# Fitting an antibody Fv to a Rhizobiaceae DUF3717 protein

The site on this DUF3717 domain-containing protein from Rhizobiaceae poses a mixed chemical problem. Its helices display acidic side chains beside nonpolar ones, and an adjoining loop exposes backbone groups. An antibody covering it has to shield the nonpolar surface from water without stranding the polar groups nearby.

Target sequence: MSFLSDMALEQTEIDIVYRALDLWCREIGAPIDSTDGRDVATVLLALYKTGHTNETALLAAMRRINPEGPIPASR

Starting Fv: VH: QVQLQESGPGLVAPSQSLSITCTVSGFSLKRYSVNWVRQPPGKGLEWLGMINRDGSTSYNSALKSRLSISKDNSKSQVFLKMNSLHTDDTARYYCARLRVFKMDYWGQGTTVTVSS VL: DIVLTQSPASLSASVGETVTITCRASGNVYAYLAWYQQKQGKSPQLLVYYASKLKDGVPSRFSGSGSGTQYSLKINSLQPDDFGSYYCQHNYQVYTFGGGTKLEIK

Every structure and outcome here comes from computational prediction, and none is measured. Residues are numbered sequentially along each chain, with no antibody numbering scheme.

At the start, heavy-chain CDR-H3 reaches both the target's acidic D36 and D39 and its nonpolar V43 and I65. Each trial makes substitutions in the working design, the best one so far, and is compared with it.

## Trial 1

Heavy-chain N52→L/S58→M is a predicted loss for binding. In CDR-H2, N52 lies against target G69, whereas leucine rests on target P67. Methionine gives up the glancing contacts of S58, and heavy-chain S33 loses its hydrogen bond to the backbone of target E68. Nonpolar side chains may suit this exposed backbone poorly, and the starting design stays.

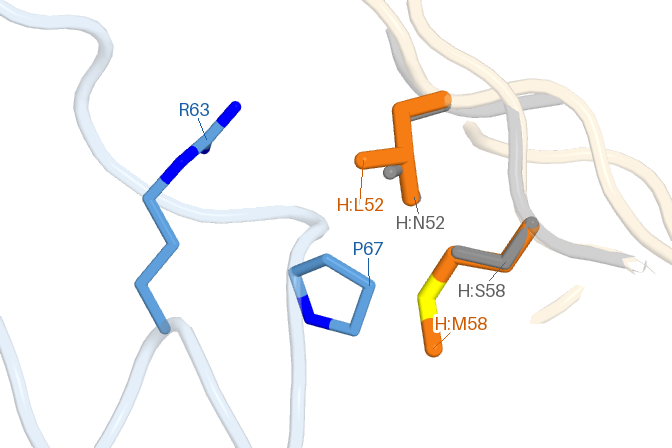
Heavy-chain N52→L/S58→M is shown with target R63 and P67, with old side chains gray, new ones orange and target residues blue. Dashes in these pictures mark polar contacts in a single prediction; the text counts only contacts that most of the models share.

## Trial 2

After heavy-chain L98→Y with light-chain Y32→F, predicted binding improves. In CDR-H3, L98 only grazes target P67, but tyrosine lies against target N66 and hydrogen-bonds to it. In CDR-L1, phenylalanine covers target V43 and I65 as tyrosine did. The new polar contact is a plausible cause, although the substitutions are not tested separately. Both enter the working design.

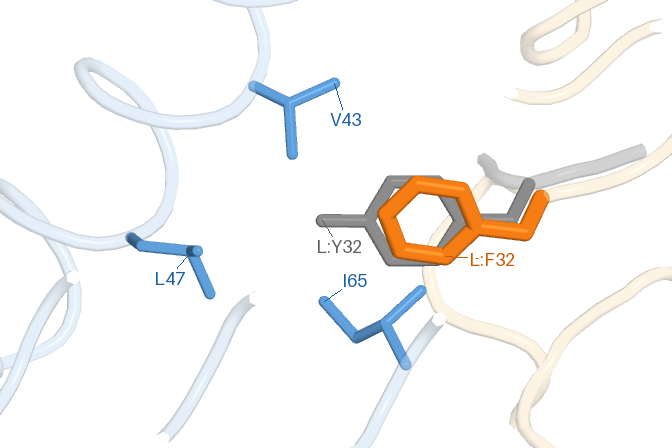
Light-chain Y32→F is shown with target V43, L47 and I65.

## Trial 3

Under heavy-chain Y32→K with light-chain Y92→M, interaction with the target is expected to be strongly disfavoured. The CDR-H1 tyrosine has no lasting target contact, while lysine forms a salt bridge with target E68 and a hydrogen bond to the backbone of target I28. However, heavy-chain R99 loses its packing against target I28 and A30, and the CDR-L3 methionine leaves target I65. The added polar contacts apparently cannot repay the lost packing.

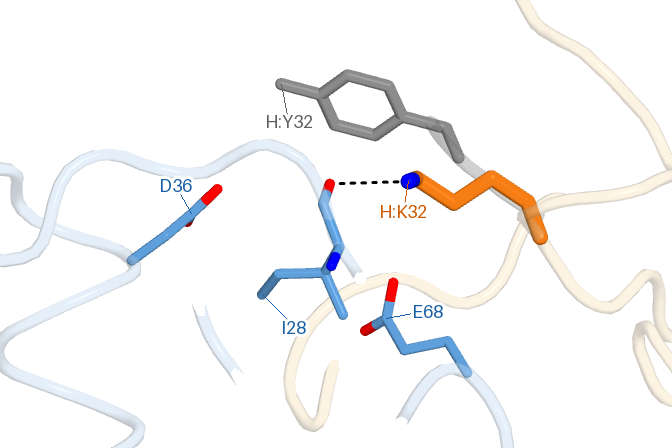
Heavy-chain Y32→K is shown with target I28, D36 and E68.

## Trial 4

Carrying heavy-chain F101→L and light-chain Y50→F/Y92→H, the binder is predicted to attach much less firmly. F101 in CDR-H3 spans target V43, M62 and N66, but leucine reaches only V43. In CDR-L2, F50 keeps target T42 and loses V43, while light-chain H92 still meets target I65. Thinner coverage of the nonpolar patch is the likely cost.

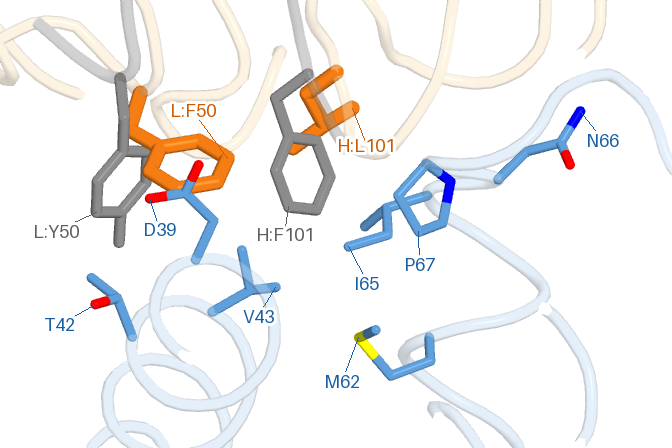
Heavy-chain F101→L and light-chain Y50→F are shown with target T42, V43, M62 and N66.

## Trial 5

With heavy-chain Y32→K and light-chain F32→L, modelled binding deteriorates sharply. Lysine now rests against target E68, and heavy-chain R99 loses both its packing and its hydrogen bond at target I28. Leucine keeps target I65 but misses V43. R99 loses contacts whenever this lysine appears, suggesting that the two positive side chains compete for the same region.

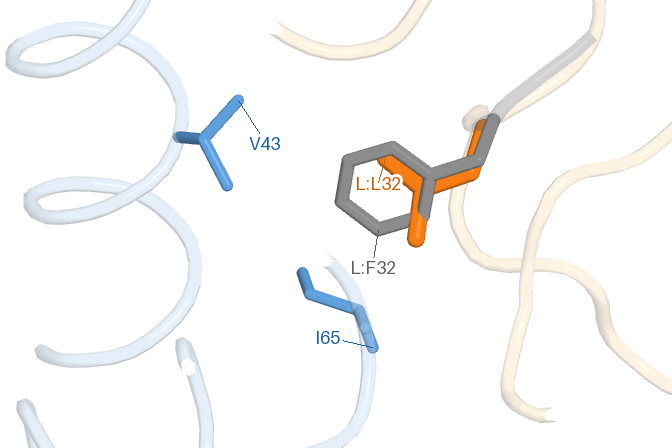
Light-chain F32→L is shown with target V43 and I65.

## Trial 6

Carrying light-chain F32→V/Y49→N/K53→R, the modelled complex appears far less stable than the working design. Valine also misses target V43. At framework position 49, asparagine keeps the hydrogen bond to target D39 without the ring's packing. Arginine in CDR-L2 preserves the salt bridge to D39 but approaches target R38, where like charges may repel.

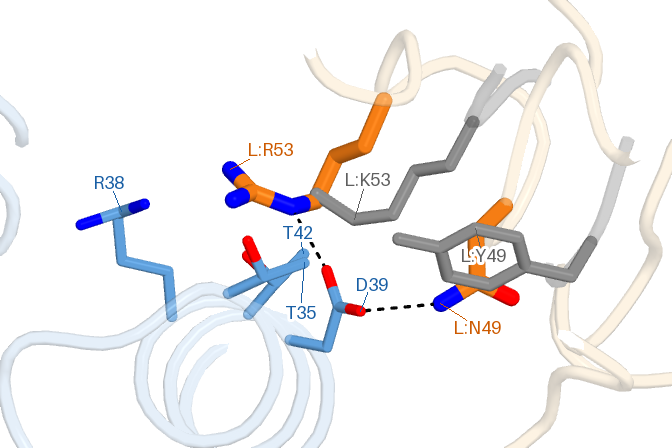
Light-chain Y49→N/K53→R is shown with target T35, R38, D39 and T42.

## Trial 7

Heavy-chain R31→T with light-chain Q93→W is a computed loss for binding. R31 in CDR-H1 rests on target G29, which the shorter threonine only brushes. In CDR-L3, the backbone hydrogen bond between Q93 and target I65 disappears, perhaps because tryptophan's bulk shifts the loop. Heavy-chain R53 also loses its salt bridge to target E27.

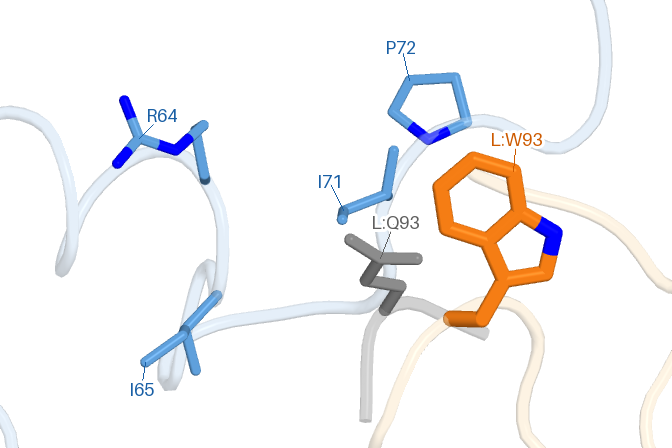
Light-chain Q93→W is shown with target R64, I65, I71 and P72.

## Trial 8

After heavy-chain S33→A/S58→T with light-chain N91→L, predicted binding improves. The serines, in CDR-H1 and CDR-H2, have no persistent target contact, and N91 in CDR-L3 only skims target I65. None of the replacements holds the target directly.

Elsewhere, heavy-chain N52 gains a hydrogen bond to the backbone of target P67, heavy-chain Y98 settles against target E68, and heavy-chain R99 trades packing on target A30 for D36. The substitutions may help by adjusting the loops, though none can be credited alone. All three join the working design.

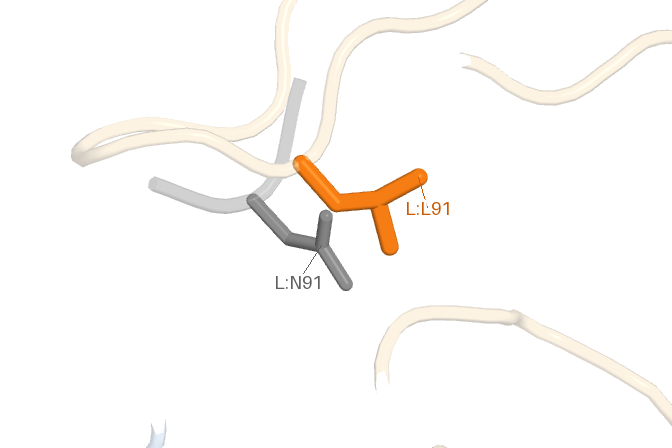
Light-chain N91→L is shown, with no target residue near enough to draw.

## Trial 9

Under heavy-chain R31→I/Y98→D with light-chain Y50→M, the interaction is expected to be strongly disfavoured. The original residues lie against target G29, E68, and T42 with V43, respectively. The variant cannot be placed reliably, so its contacts are unknown. Repulsion between the new aspartate and target E68 is one possibility.

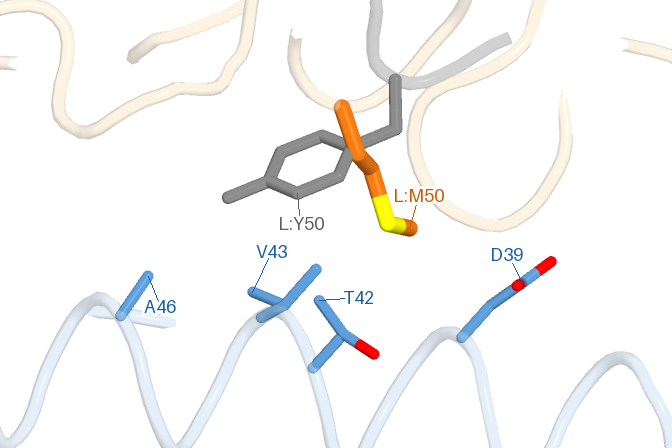
Light-chain Y50→M is shown with target D39, T42, V43 and A46.

## Trial 10

Carrying heavy-chain N52→K/R99→L and light-chain Y50→V, the binder is predicted to attach far less firmly. R99 in CDR-H3 forms salt bridges with target D36 and E68 and hydrogen-bonds to the backbone of target I28, none of which a leucine side chain can do. The other substitutions put contacts with target P67, T42 and V43 at risk, but no dependable arrangement emerges to show what survives.

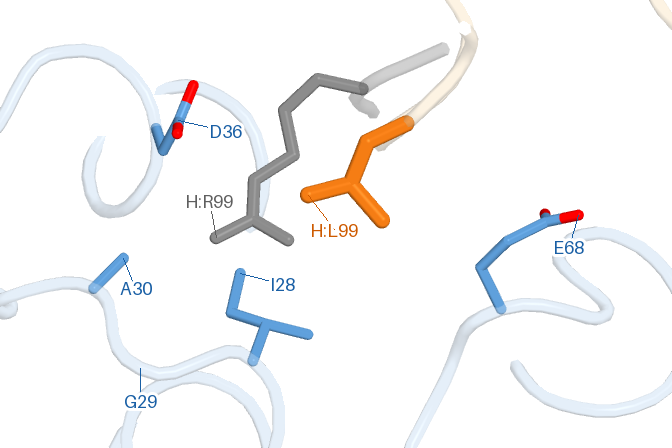
Heavy-chain R99→L is shown with target I28, D36 and E68.

## Trial 11

With heavy-chain Y98→R/R99→N, modelled binding falls steeply. The new R98 hydrogen-bonds to target N66 where tyrosine lay against E68. N99 merely brushes target D36, and the salt bridges from position 99 are gone. Net charge is unchanged, which suggests that the placement of the charge matters.

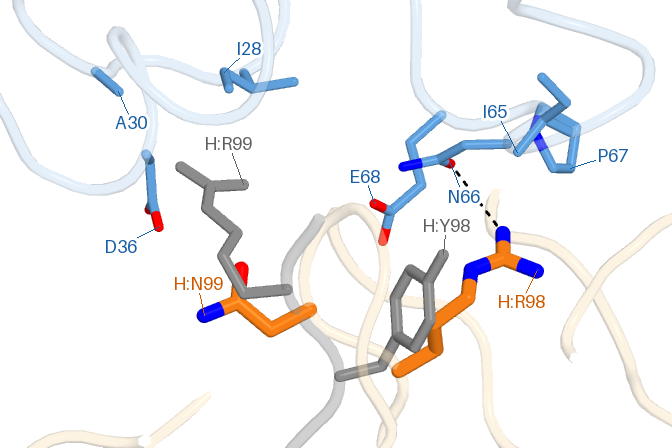
Heavy-chain Y98→R/R99→N is shown with target I28, D36, N66 and E68.

## Trial 12

Carrying heavy-chain Y32→N/V100→I, the computed complex appears less stable. Asparagine comes just within reach of target E68. Isoleucine in CDR-H3 keeps valine's backbone hydrogen bond to E68 and its contact with target V40, but exchanges target D39 for I28 and D36. Heavy-chain R99 loses its packing on those same two residues and its salt bridge to E68, so the larger neighbour may be crowding it out.

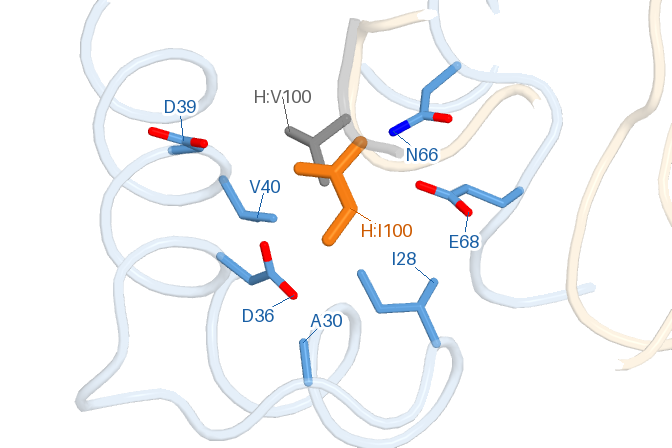
Heavy-chain V100→I is shown with target I28, D36, D39, V40 and E68.

## Trial 13

Heavy-chain R53→G/Y98→F with light-chain F32→L is a large predicted loss for binding. Glycine in CDR-H2 gives up arginine's salt bridge to target E27 and its hydrogen bond to the backbone of target E68. Leucine again misses target V43. F98 still lies against E68, making the other two substitutions the likelier causes.

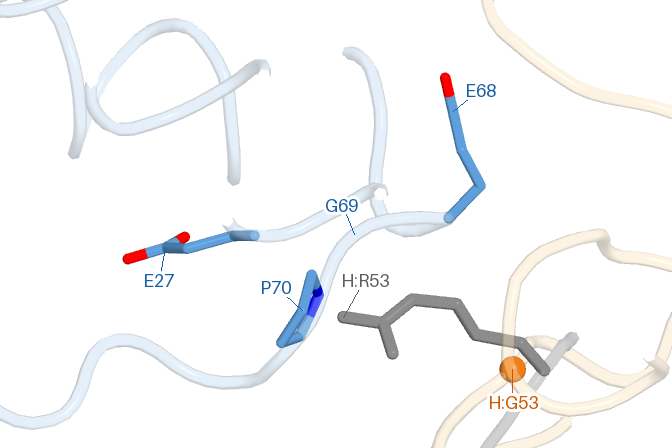
Heavy-chain R53→G is shown with target E27, E68, G69 and P70.

## Trial 14

After heavy-chain R31→N/R99→L, predicted binding deteriorates greatly. The arginines being replaced are the one resting on target G29 and the one bridging target D36 and E68. The resulting complex is too uncertain to read, but removing two positive charges plausibly hurts at an acidic site.

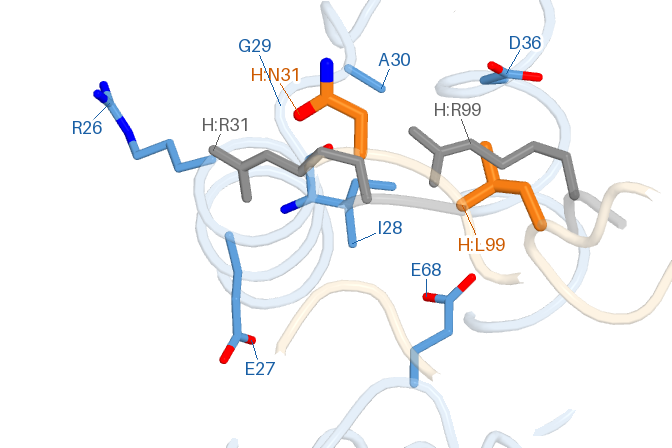
Heavy-chain R31→N/R99→L is shown with target E27, I28, G29, D36 and E68.

## Trial 15

Under heavy-chain F101→H with light-chain F32→T/Y49→L, the interaction is expected to be heavily disfavoured. Both phenylalanines cover target V43 and I65, and their replacements are smaller and more polar. Leucine cannot supply tyrosine's hydrogen bond to target D39. These are chemical inferences only, since the variant has no trustworthy placement.

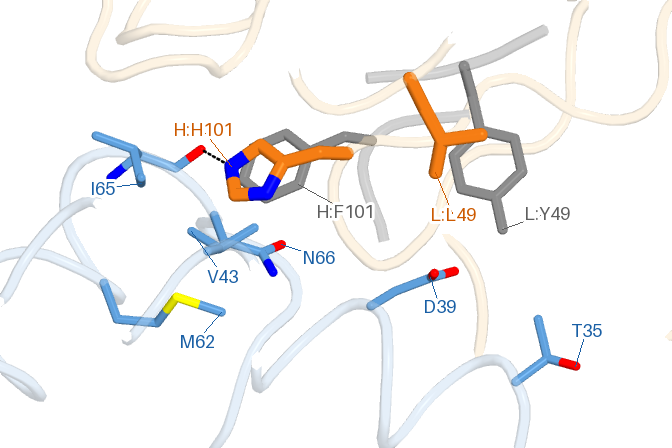
Heavy-chain F101→H and light-chain Y49→L are shown with target D39, V43, M62 and I65.

## Trial 16

Carrying heavy-chain R99→K and light-chain Y49→H, the binder is predicted to attach much less firmly. Lysine keeps the charge but lacks the broad guanidinium group that probably lets arginine engage target I28, D36 and E68 together. Histidine may fall short of tyrosine's partner, target D39. The new contacts are unresolved, and either substitution could be responsible.

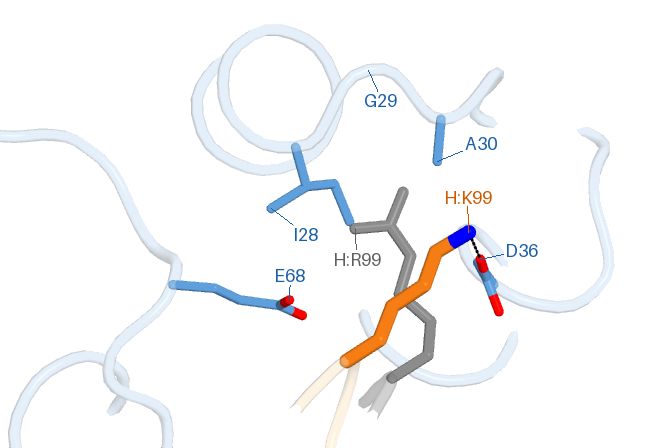
Heavy-chain R99→K is shown with target I28, D36 and E68.

## Trial 17

With heavy-chain R31→E and light-chain Y49→R, modelled binding deteriorates. R49 replaces tyrosine's hydrogen bond to target D39 with a salt bridge, but E31 scarcely reaches target G29. Heavy-chain R53 and R99 lose their salt bridges to target E27 and E68, respectively, perhaps because the added acid disturbs these pairings.

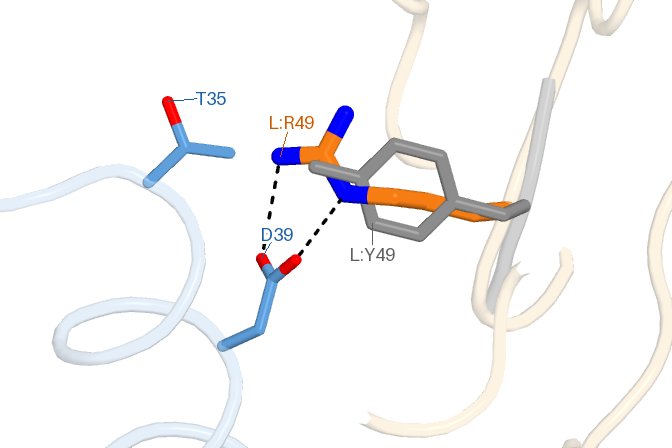
Light-chain Y49→R is shown with target T35 and D39.

## The resulting design

The best design is the one from trial 8, carrying heavy-chain S33→A/S58→T/L98→Y and light-chain Y32→F/N91→L. Its predicted binding is far better than that of the starting Fv, and its interface is modelled with confidence.

Final Fv: VH: QVQLQESGPGLVAPSQSLSITCTVSGFSLKRYAVNWVRQPPGKGLEWLGMINRDGSTTYNSALKSRLSISKDNSKSQVFLKMNSLHTDDTARYYCARYRVFKMDYWGQGTTVTVSS VL: DIVLTQSPASLSASVGETVTITCRASGNVYAFLAWYQQKQGKSPQLLVYYASKLKDGVPSRFSGSGSGTQYSLKINSLQPDDFGSYYCQHLYQVYTFGGGTKLEIK

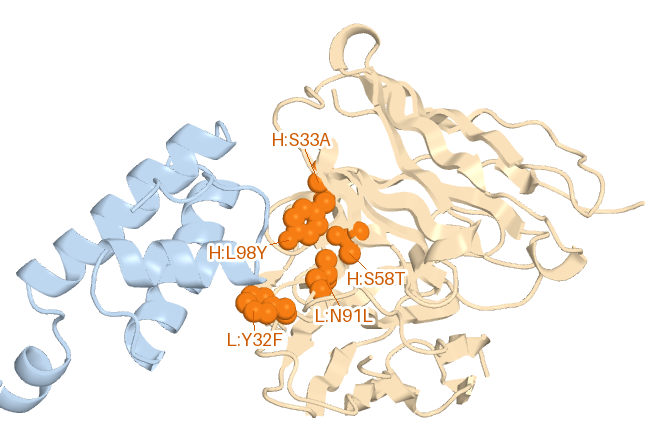
The whole final complex shows the target in pale blue, the binder in pale orange and the side chains that differ from the start as orange spheres.

## What this target wants from a binder

The predictions favour well-placed positive charges: heavy-chain R99 between target D36 and E68, heavy-chain R53 at target E27, and heavy-chain K102 and light-chain K53 at target D39. They favour aromatic rings around target V43, supplied by heavy-chain F101 and light-chain F32 and Y50, with light-chain Y49 hydrogen-bonding to D39 and a compact valine at heavy-chain 100. Along the target's loop, they favour a small polar residue at heavy-chain 52 and tyrosine at heavy-chain 98. Substitutions just outside the contact surface can also help.

Because substitutions come in groups, preferences at single positions remain inferences. The predictions argue against shrinking the rings, replacing heavy-chain R31, R53 or R99, and disturbing R99 through heavy-chain positions 32 or 100. A new salt bridge appears to be a poor trade when established contacts are lost along with it.